Sequence edits in a nanobody modelled against a HigA-family antidote protein

The target was a HigA-family addiction module antidote protein from unclassified Xanthomonadales, and the binder was a nanobody of 119 residues. The sequence used for the target, which may be one domain of the protein, was: MATINKQRPPVHPGDILAEEFLLPMHMSQYRLAKECQMSPRHVNELVKRLRAVTAPTALALGKFFGVDPQWWMNLQSHYELELARRSTVVAKKVARVKPFANAA
The starting nanobody, numbered sequentially along its chain, was: QVQLQESGGGLVQSGGSLRLSCAASRNDLKVLVMGWYRQAPGNQRELVASIIPNGLTSYVDSVKGRFTISRDIAENTVYLQMNSLNPEDTAVYYCKGSYISSYGYHVYWGKGTQVTVSS

Folding the sequences together gives this model.
């Protein structure tokens, strides 16, 4: 019941960075920034869901944590698509789009 | 969906050892972030140990030197070796796995296994 009535934001790559890497490893945002050649503000904005993961950031995070950089790009793409699906403006535009109906 | 099944819990006297196991039913462990969490009555669930895909491990301070997380990629199983147990380690221990795919972020929890350490 409660979960049906609550709208939770789509999972942002920053949420994963904080919850799956920084928190379990007891790593500060400051240390991550230094290790990945990013400013502390950049890391803070990622964790706060205010900045997208770009390919350069994905490469840095991937190398540092030993994960495929594609993971970070996949999270970003999924977040953007989910956010767009929840947008009424986007939904109205997409509703006008017709499937390609070329007969087989 | 991934199913995680814990085993190895039980009663043990103070100073004793237990080895917990968490078998994953699907995904390859080398692509999962795996962790052990515990929850004692009246407390919030807390992280105990984690291992990330590249094999790096981390531990909460209260278990460092006593607990070891490891994995067997071939058996798709994660372990928690718990030595020098004391009554404060009494809790339900949960295995957590998380996975990042082109379809997003996936989190899986086991059902938990009880560890009771008697004085």
């Amino acid at each position: 019941m409660a979960t049906i009535n609550k709208q939770r934001p789509p999972v942002h790559p920053g949420d994963i960075l904080a919850e799956e890497f920084l928190l379990p490893m007891h790593m500060s945002q400051y240390r991550l920034a230094k290790e990945c050649q990013m400013s502390p503000r950049h890391v803070n904005e990622l964790v706060k869901r205010l900045r997208a993961v770009t390919a350069p950031t994905a490469l840095a995070l991937g190398k540092f944590f030993g994960v495929d950089p594609q993971w970070w790009m996949n999270l970003q793409s999924h977040y953007e698509l989910e956010l767009a699906r929840r947008s009424t403006v986007v939904a109205k535009k997409v509703a006008r789009v017709k499937p390609f109906a070329n007969a087989a | 969906q991934v199913q995680l099944q814990e085993s190895g819990g039980g009663l043990v006297q103070s100073g004793g050892s237990l080895r917990l196991s968490c078998a994953a039913s699907r995904n390859d462990l080398k692509v999962l972030v795996m962790g052990w969490y515990r929850q004692a009555p009246g407390n919030q669930r807390e992280l105990v140990a984690s291992i990330i895909p590249n094999g790096l491990t981390s531990y909460v301070d209260s278990v460092k030197g006593r607990f070891t997380i490891s994995r067997d990629i071939a058996e798709n199983t994660v372990y928690l070796q718990m030595n020098s147990l004391n009554p404060e380690d009494t809790a339900v221990y949960y295995c957590k796995g998380s996975y990042i795919s082109s379809y997003g972020y996936h989190v899986y929890w086991g059902k938990g296994t009880q560890v009771t350490v008697s004085s």

The structures and binding effects described here were all computed; none was measured. The modelled site on the target was largely greasy, with F21, P24, M25, F65, W71 and L75 exposed to the binder, and it held one prominent acid, E20. In the starting model, binder CDR2 covered the F21, M25 and F65 side, where the side chains of N54 and S58 also hydrogen-bonded to the target backbone at F65 and P24. Binder CDR3 supplied K96, in a salt bridge with target E20, S98 and Y105, both hydrogen-bonded to E20, and I100, set against W71 and L75. Each mutant below was made from the running best, which at first was the starting design.

The first mutant was I52W/S98Y. In CDR2, I52 lay against target F21 and F65; in CDR3, S98 hydrogen-bonded to target E20. The mutant came out level with the running best, which was kept. Its modelled placement was too uncertain to compare contacts, so the contacts do not explain the result.

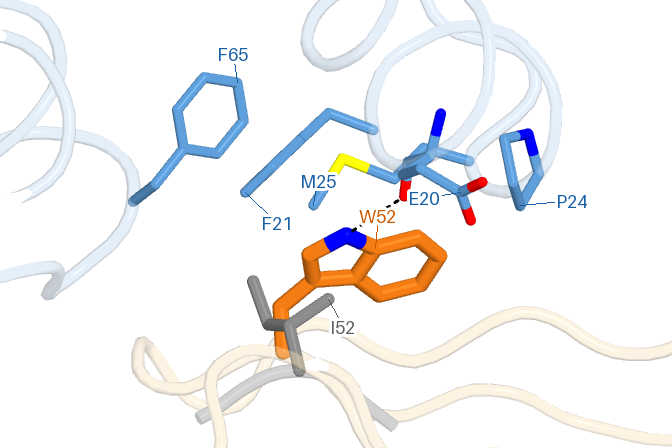
Close-up of I52W, with the old side chain in gray, the new one in orange and target residues E20, F21, P24, M25 and F65 in blue. Here and below, any dashes link polar atoms that lie close in one sampled model; a bond that most other predictions lack is treated as absent in the text.

The next mutant, S50L/N54M, changed two CDR2 residues. S50 only grazed target P24, while the N54 side chain hydrogen-bonded to the backbone of F65 and rested on F65 and G66. The mutant scored below the running best and was dropped. No reliable placement was obtained, but methionine cannot replace the hydrogen bond of asparagine, a likely part of the loss.

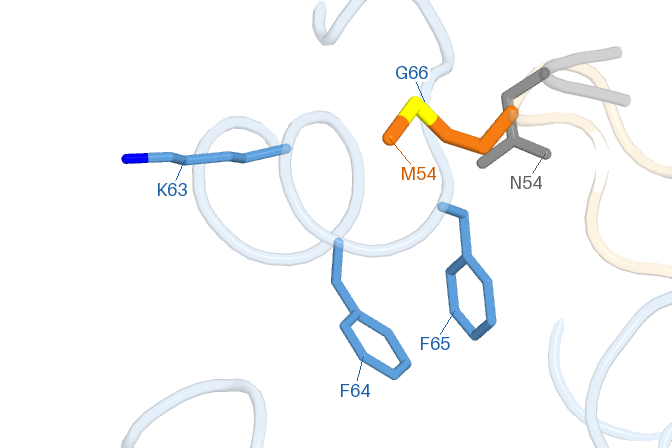
Close-up of N54M, with target residues K63, F64, F65 and G66 drawn.

S58Q/S102D followed. The side chain of S58, in CDR2, hydrogen-bonded to the backbone of target P24 and touched M25; S102, in CDR3, just reached N74. The predicted effect was negative, and the running best stood. The new contacts could not be read with confidence. Glutamine is also polar but larger than serine, so crowding at position 58 is one possible reason.

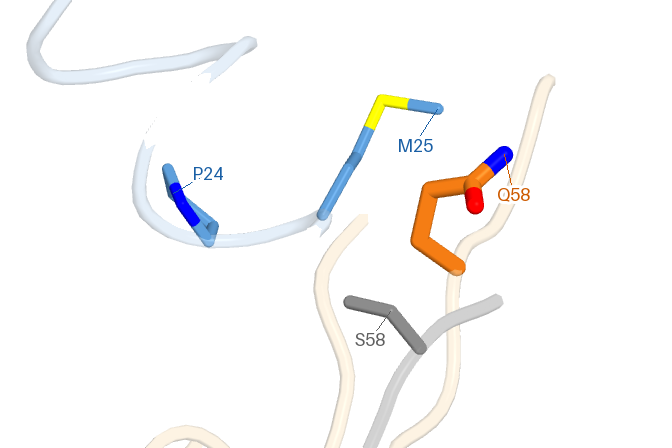
Close-up of S58Q, with target residues P24 and M25 drawn.

I100L/Y103K altered CDR3. I100 lay against target W71 and L75, and Y103 hydrogen-bonded through its backbone to H78. The mutant was predicted to bind about as well as the running best, which was retained. The placement was again uncertain. Leucine and isoleucine are similar in size and greasiness, which may be why little changed.

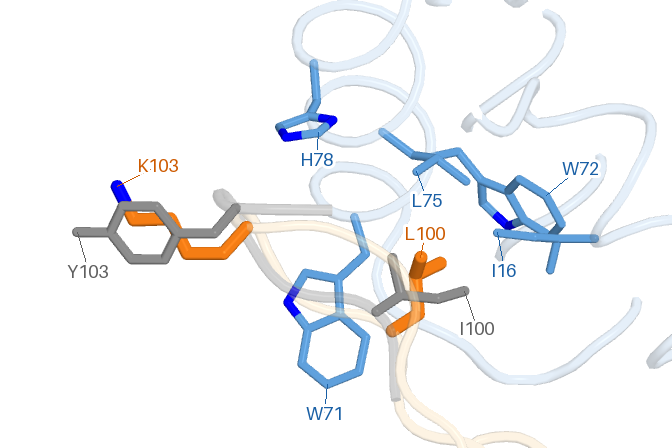
Close-up of I100L and Y103K, with target residues I16, W71, W72, L75 and H78 drawn.

K30Q/V33L/G104S combined two CDR1 edits with one in CDR3. K30 had no steady target contact, V33 grazed E20 and F21, and G104 grazed L75 and H78. The mutant came out far ahead in the prediction and became the running best. The whole pose shifted. The Q30 side chain hydrogen-bonded to the backbone of target G66, L33 settled on P24, and the backbone of S104 hydrogen-bonded to W71. The unedited L32 now met E20, F21 and W71, while the N54 side chain bonded to the backbone of F64 instead of F65. The added greasy contact probably helped, but the three edits cannot be credited separately.

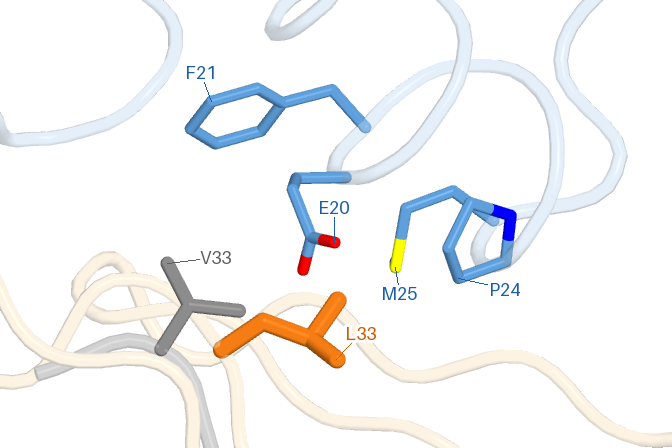
Close-up of V33L, with target residues E20, F21, P24 and M25 drawn.

L32F/L56A then tested two leucines. L32, in CDR1, touched target E20, F21 and W71; L56, in CDR2, covered M25. The mutant was predicted to impair binding and was set aside. F32 kept W71 and gained V67 but lost E20 and F21, and A56 scarcely reached M25. The S58 hydrogen bond to the M25 backbone also disappeared. Lost greasy contact is the likely reason, with the two edits unseparated.

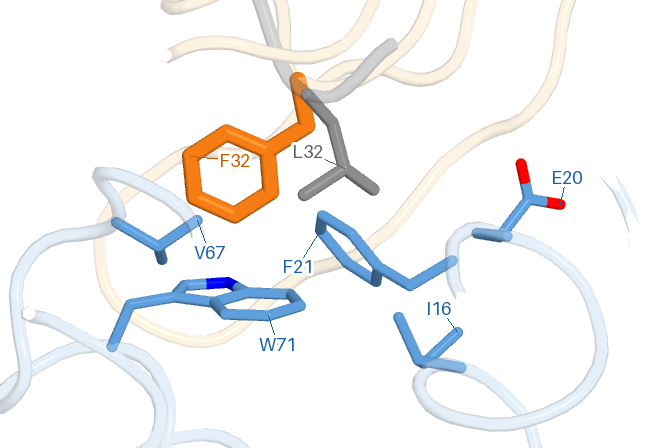
Close-up of L32F, with target residues I16, E20, F21, V67 and W71 drawn.

N54E/L56I/S104H came next. The N54 side chain hydrogen-bonded to the backbone of target F64 and rested on F65, L56 lay on M25, and the S104 backbone bonded to W71. The mutant scored far below the running best, which was unchanged. Its placement was not reliable. A negative charge at position 54, beside greasy F65, may have been costly, though the other edits could share the blame.

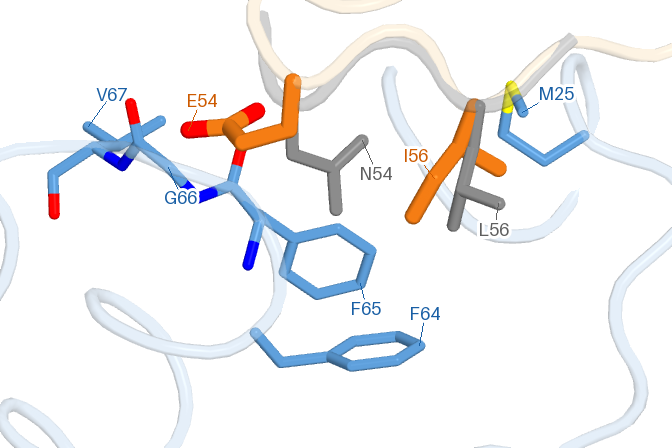
Close-up of N54E and L56I, with the mutant laid onto the earlier design's pose and target residues M25, F64, F65, G66 and V67 drawn.

I52V/N54S made two CDR2 residues smaller. I52 touched target F21, M25 and F65, and N54 made the F64 and F65 contacts just described. The mutant was predicted to improve binding and became the running best. V52 kept all three contacts. The S54 side chain kept its hydrogen bond to the F64 backbone, and the S54 backbone added one to the backbone of F65. That extra bond may have contributed, but the edits were made together.

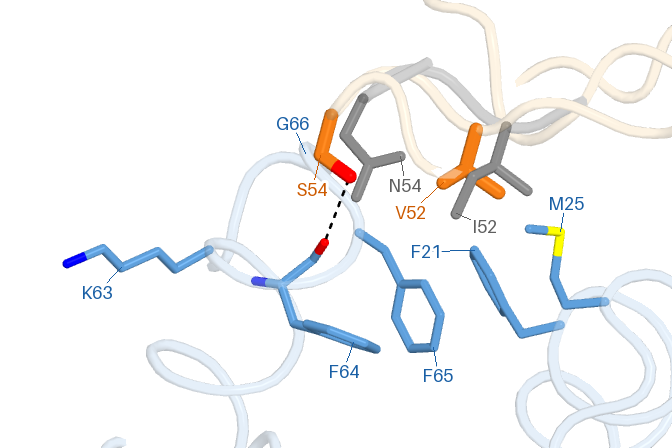
Close-up of I52V and N54S, with target residues F21, M25, K63, F64, F65 and G66 drawn.

L32F/S101L returned to position 32. L32 now touched target E20, F21, V67 and W71, and the backbone of S101, in CDR3, hydrogen-bonded to W71. The mutant came out behind in the prediction and was not carried forward. F32 again lost E20 and F21, L101 had no steady contact, and the backbone bonds from positions 101 and 104 to W71 were both gone. Those lost contacts fit the decline.

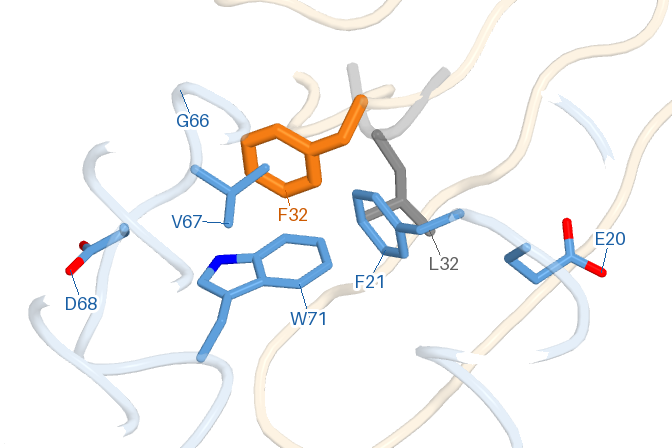
Close-up of L32F, with target residues E20, F21, G66, V67, D68 and W71 drawn.

S98R/Y105F changed two CDR3 neighbors of the target acid: both S98 and Y105 hydrogen-bonded to E20, and Y105 also lay on I16. The predicted effect was neutral, and the running best stayed in place. R98 formed a salt bridge with E20, while F105 kept its packing but lost its hydrogen bond. The gain and the loss may have offset each other.

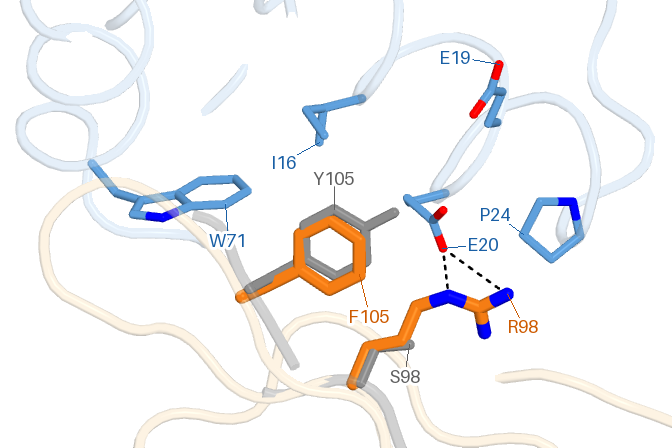
Close-up of Y105F and S98R, with target residues I16, E19, E20, P24 and W71 drawn.

L32I/S104Y paired CDR1 with CDR3. L32 touched target E20, F21, V67 and W71, and the S104 backbone bonded to W71. The mutant matched the running best without replacing it. I32 gave up only E20, and Y104 kept the backbone bond. Isoleucine is as greasy as leucine and similar in size, which fits the small change.

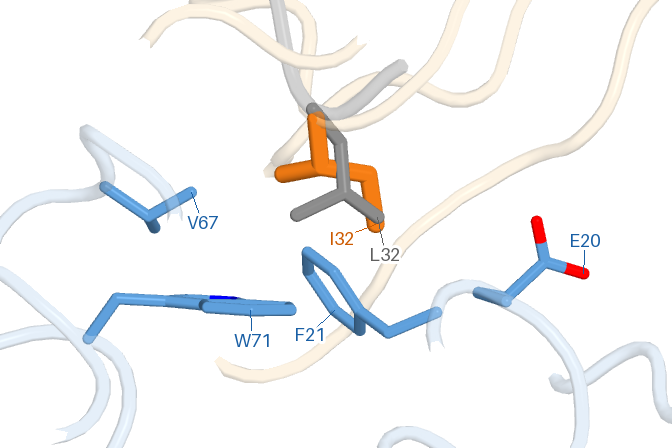
Close-up of L32I, with target residues E20, F21, V67 and W71 drawn.

V31P/I100A followed. V31, in CDR1, had no steady target contact, and I100, in CDR3, lay on V67 and W71. The mutant was predicted to stabilize the complex and became the running best. P31 still made no steady contact, A100 kept only W71, and S50 lost its contact with P24. The contacts therefore do not explain the gain. Proline restricts the backbone, so a stiffer CDR1 is possible but unproven.

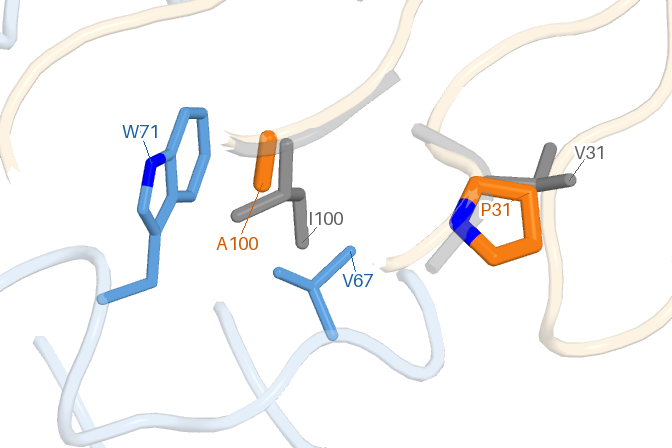
Close-up of I100A and V31P, with target residues V67 and W71 drawn.

L32M/S54L/Y103H altered all three loops. L32 lay on target F21, V67 and W71, S54 made its two hydrogen bonds to the backbone of F64 and F65, and Y103 touched N74 and H78. The mutant was predicted to destabilize the complex strongly and was rejected. No reliable placement emerged. Leucine at 54 cannot make the side-chain hydrogen bond of serine, a plausible part of the loss.

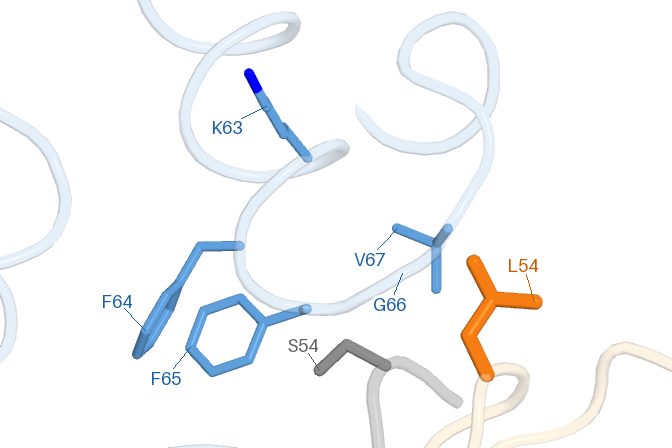
Close-up of S54L, with target residues K63, F64, F65, G66 and V67 drawn.

L33Y/S54V/Y103T was another triple edit. L33 lay on target P24 and M25; S54 and Y103 had the contacts given for the previous mutant. Its score fell far below the running best, which remained. Y33 lost M25, V54 kept F65 but neither hydrogen bond, and T103 lost N74. V52 also lost F21 and F65. The missing hydrogen bonds at 54 may have mattered, but no single edit can be blamed.

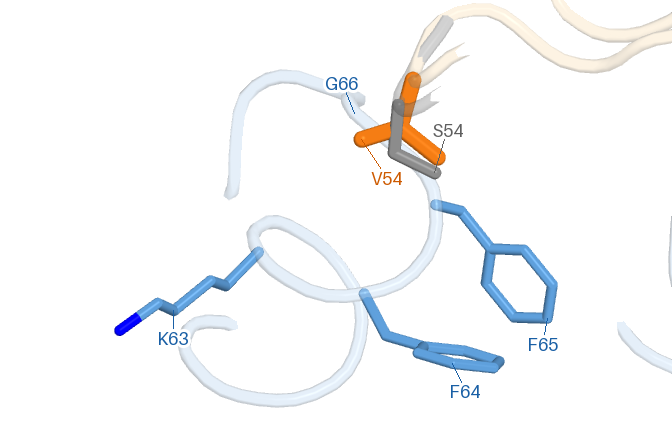
Close-up of S54V, with target residues K63, F64, F65 and G66 drawn.

L32M/Y59L came next. L32 covered target F21, V67 and W71, while Y59, in CDR2, only grazed H26. The mutant was predicted to be on a par with the running best, which was kept. M32 held F21 and W71 and exchanged V67 for E20; L59 made no steady contact. Methionine is also greasy and flexible, so it may fill the same space.

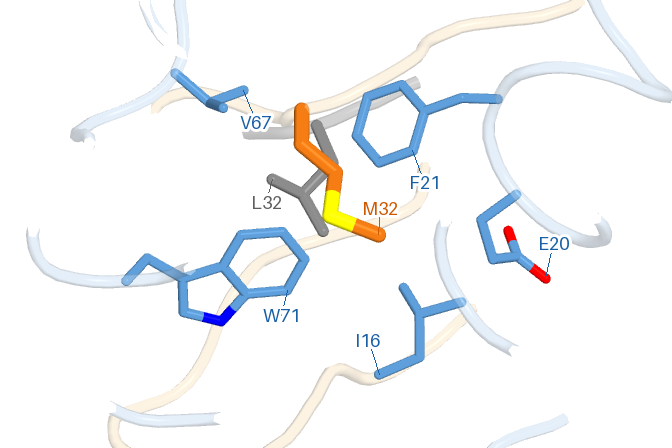
Close-up of L32M, with target residues I16, E20, F21, V67 and W71 drawn.

L33G/T57M removed one side chain and enlarged another. L33 lay on target P24 and M25, and T57, in CDR2, brushed M25. The predicted effect was again close to nil, and the running best held. G33 touched nothing steadily and M57 still only brushed M25, but S50 regained P24. That contact may have partly made up for the missing leucine.

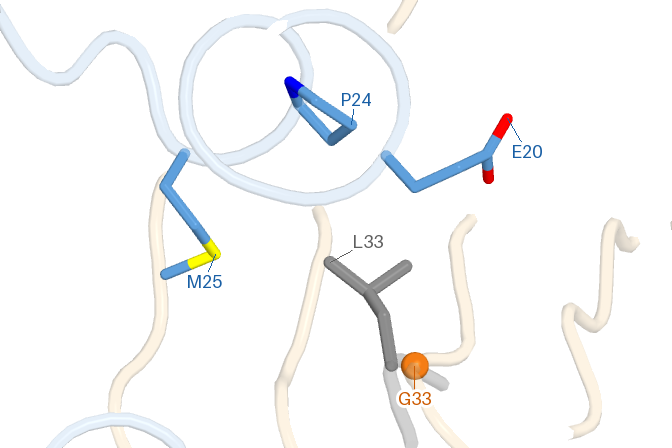
Close-up of L33G, with target residues E20, P24 and M25 drawn.

L32G/L56Y/Y59N followed. L32 lay on target F21, V67 and W71, L56 on M25 and F64, and Y59 grazed H26. The mutant scored below the running best and was discarded. G32 lost every steady contact. Y56 kept M25, added M27 and hydrogen-bonded to R31, but the S98 bond to E20 was lost. The new contacts evidently did not compensate, and the empty space at 32 is a likely reason.

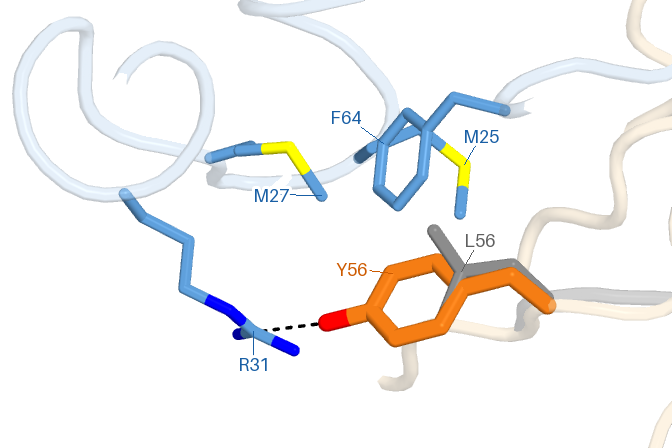
Close-up of L56Y, with target residues M25, M27, R31 and F64 drawn.

L32D/S58A changed one greasy and one polar residue. L32 had the same three contacts, and the S58 side chain hydrogen-bonded to the M25 backbone and to H26. The mutant came out far behind in the prediction and was dropped. D32 kept only V67, A58 lost both hydrogen bonds, and the backbone bonds from S101 and S104 to W71 vanished. A charge in a greasy pocket and the lost polar contacts both fit this result.

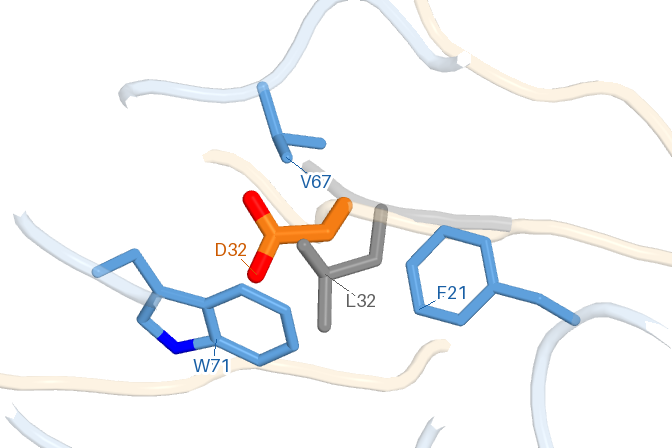
Close-up of L32D, with target residues F21, V67 and W71 drawn.

Y59H/S101Q was the last mutant. Y59 grazed target H26, and the S101 backbone hydrogen-bonded to W71. It came out even with the running best and did not replace it. H59 made no steady contact, while Q101 kept the bond to W71. Because the backbone makes that bond, the new side chain may have mattered little.

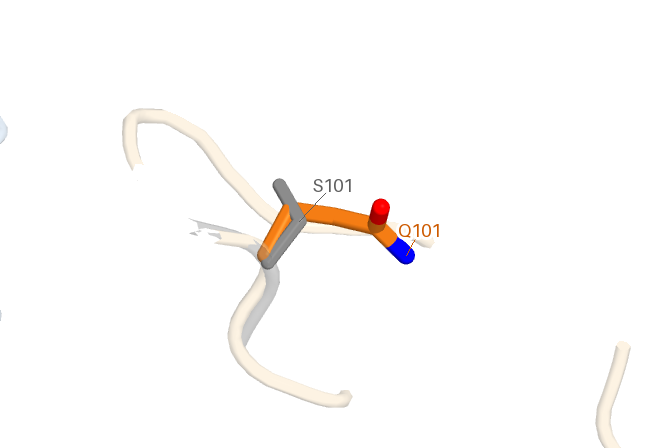
Close-up of S101Q, with no target residue close enough to be drawn.

The overall best was therefore the design that first carried V31P/I100A. It also held K30Q, V33L, G104S, I52V and N54S, and was predicted to bind far better than the starting nanobody. Its sequence was: QVQLQESGGGLVQSGGSLRLSCAASRNDLQPLLMGWYRQAPGNQRELVASIVPSGLTSYVDSVKGRFTISRDIAENTVYLQMNSLNPEDTAVYYCKGSYASSYSYHVYWGKGTQVTVSS

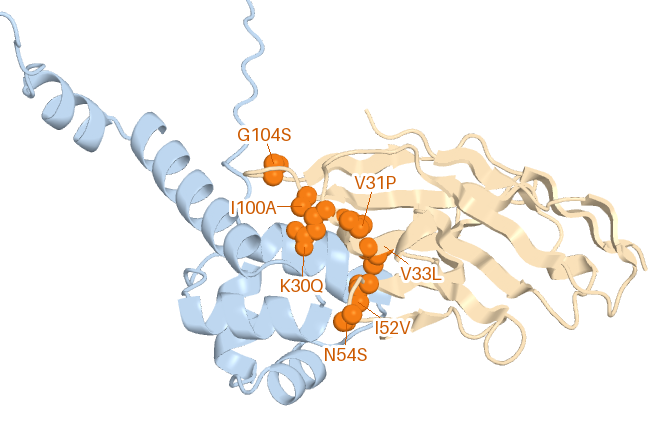
The whole final complex, with the target in pale blue, the binder in pale orange and the side chains that differ from the start as orange spheres.

For this target, the predictions favored a greasy, unbranched or branched aliphatic side chain at binder position 32, facing F21, V67 and W71. Leucine served best, isoleucine and methionine could come out level, and mutants with phenylalanine, glycine or aspartate there all fell behind, though always with other edits present. Position 54 favored a small polar residue that can hydrogen-bond to the backbone around F64 and F65; mutants with methionine, leucine, valine or glutamate there all lost ground. Leucine at 56, over M25, and serine at 58, bonded near M25 and H26, were also best left alone, with the same caution about combined edits. Valine suited position 52, against F21, M25 and F65.

Around E20, the final model kept the K96 salt bridge and the hydrogen bonds of S98 and Y105, yet S98R/Y105F was level, so that arrangement has some latitude. Near W71, alanine was accepted at position 100, and the backbone bonds from 101 and 104 seemed worth preserving. Position 33 was less clear: leucine arrived with a large gain, but glycine later cost little. Above all, the predictions advised against placing a negative charge in the greasy site, emptying position 32, or giving up the polar contacts at 54 and 58.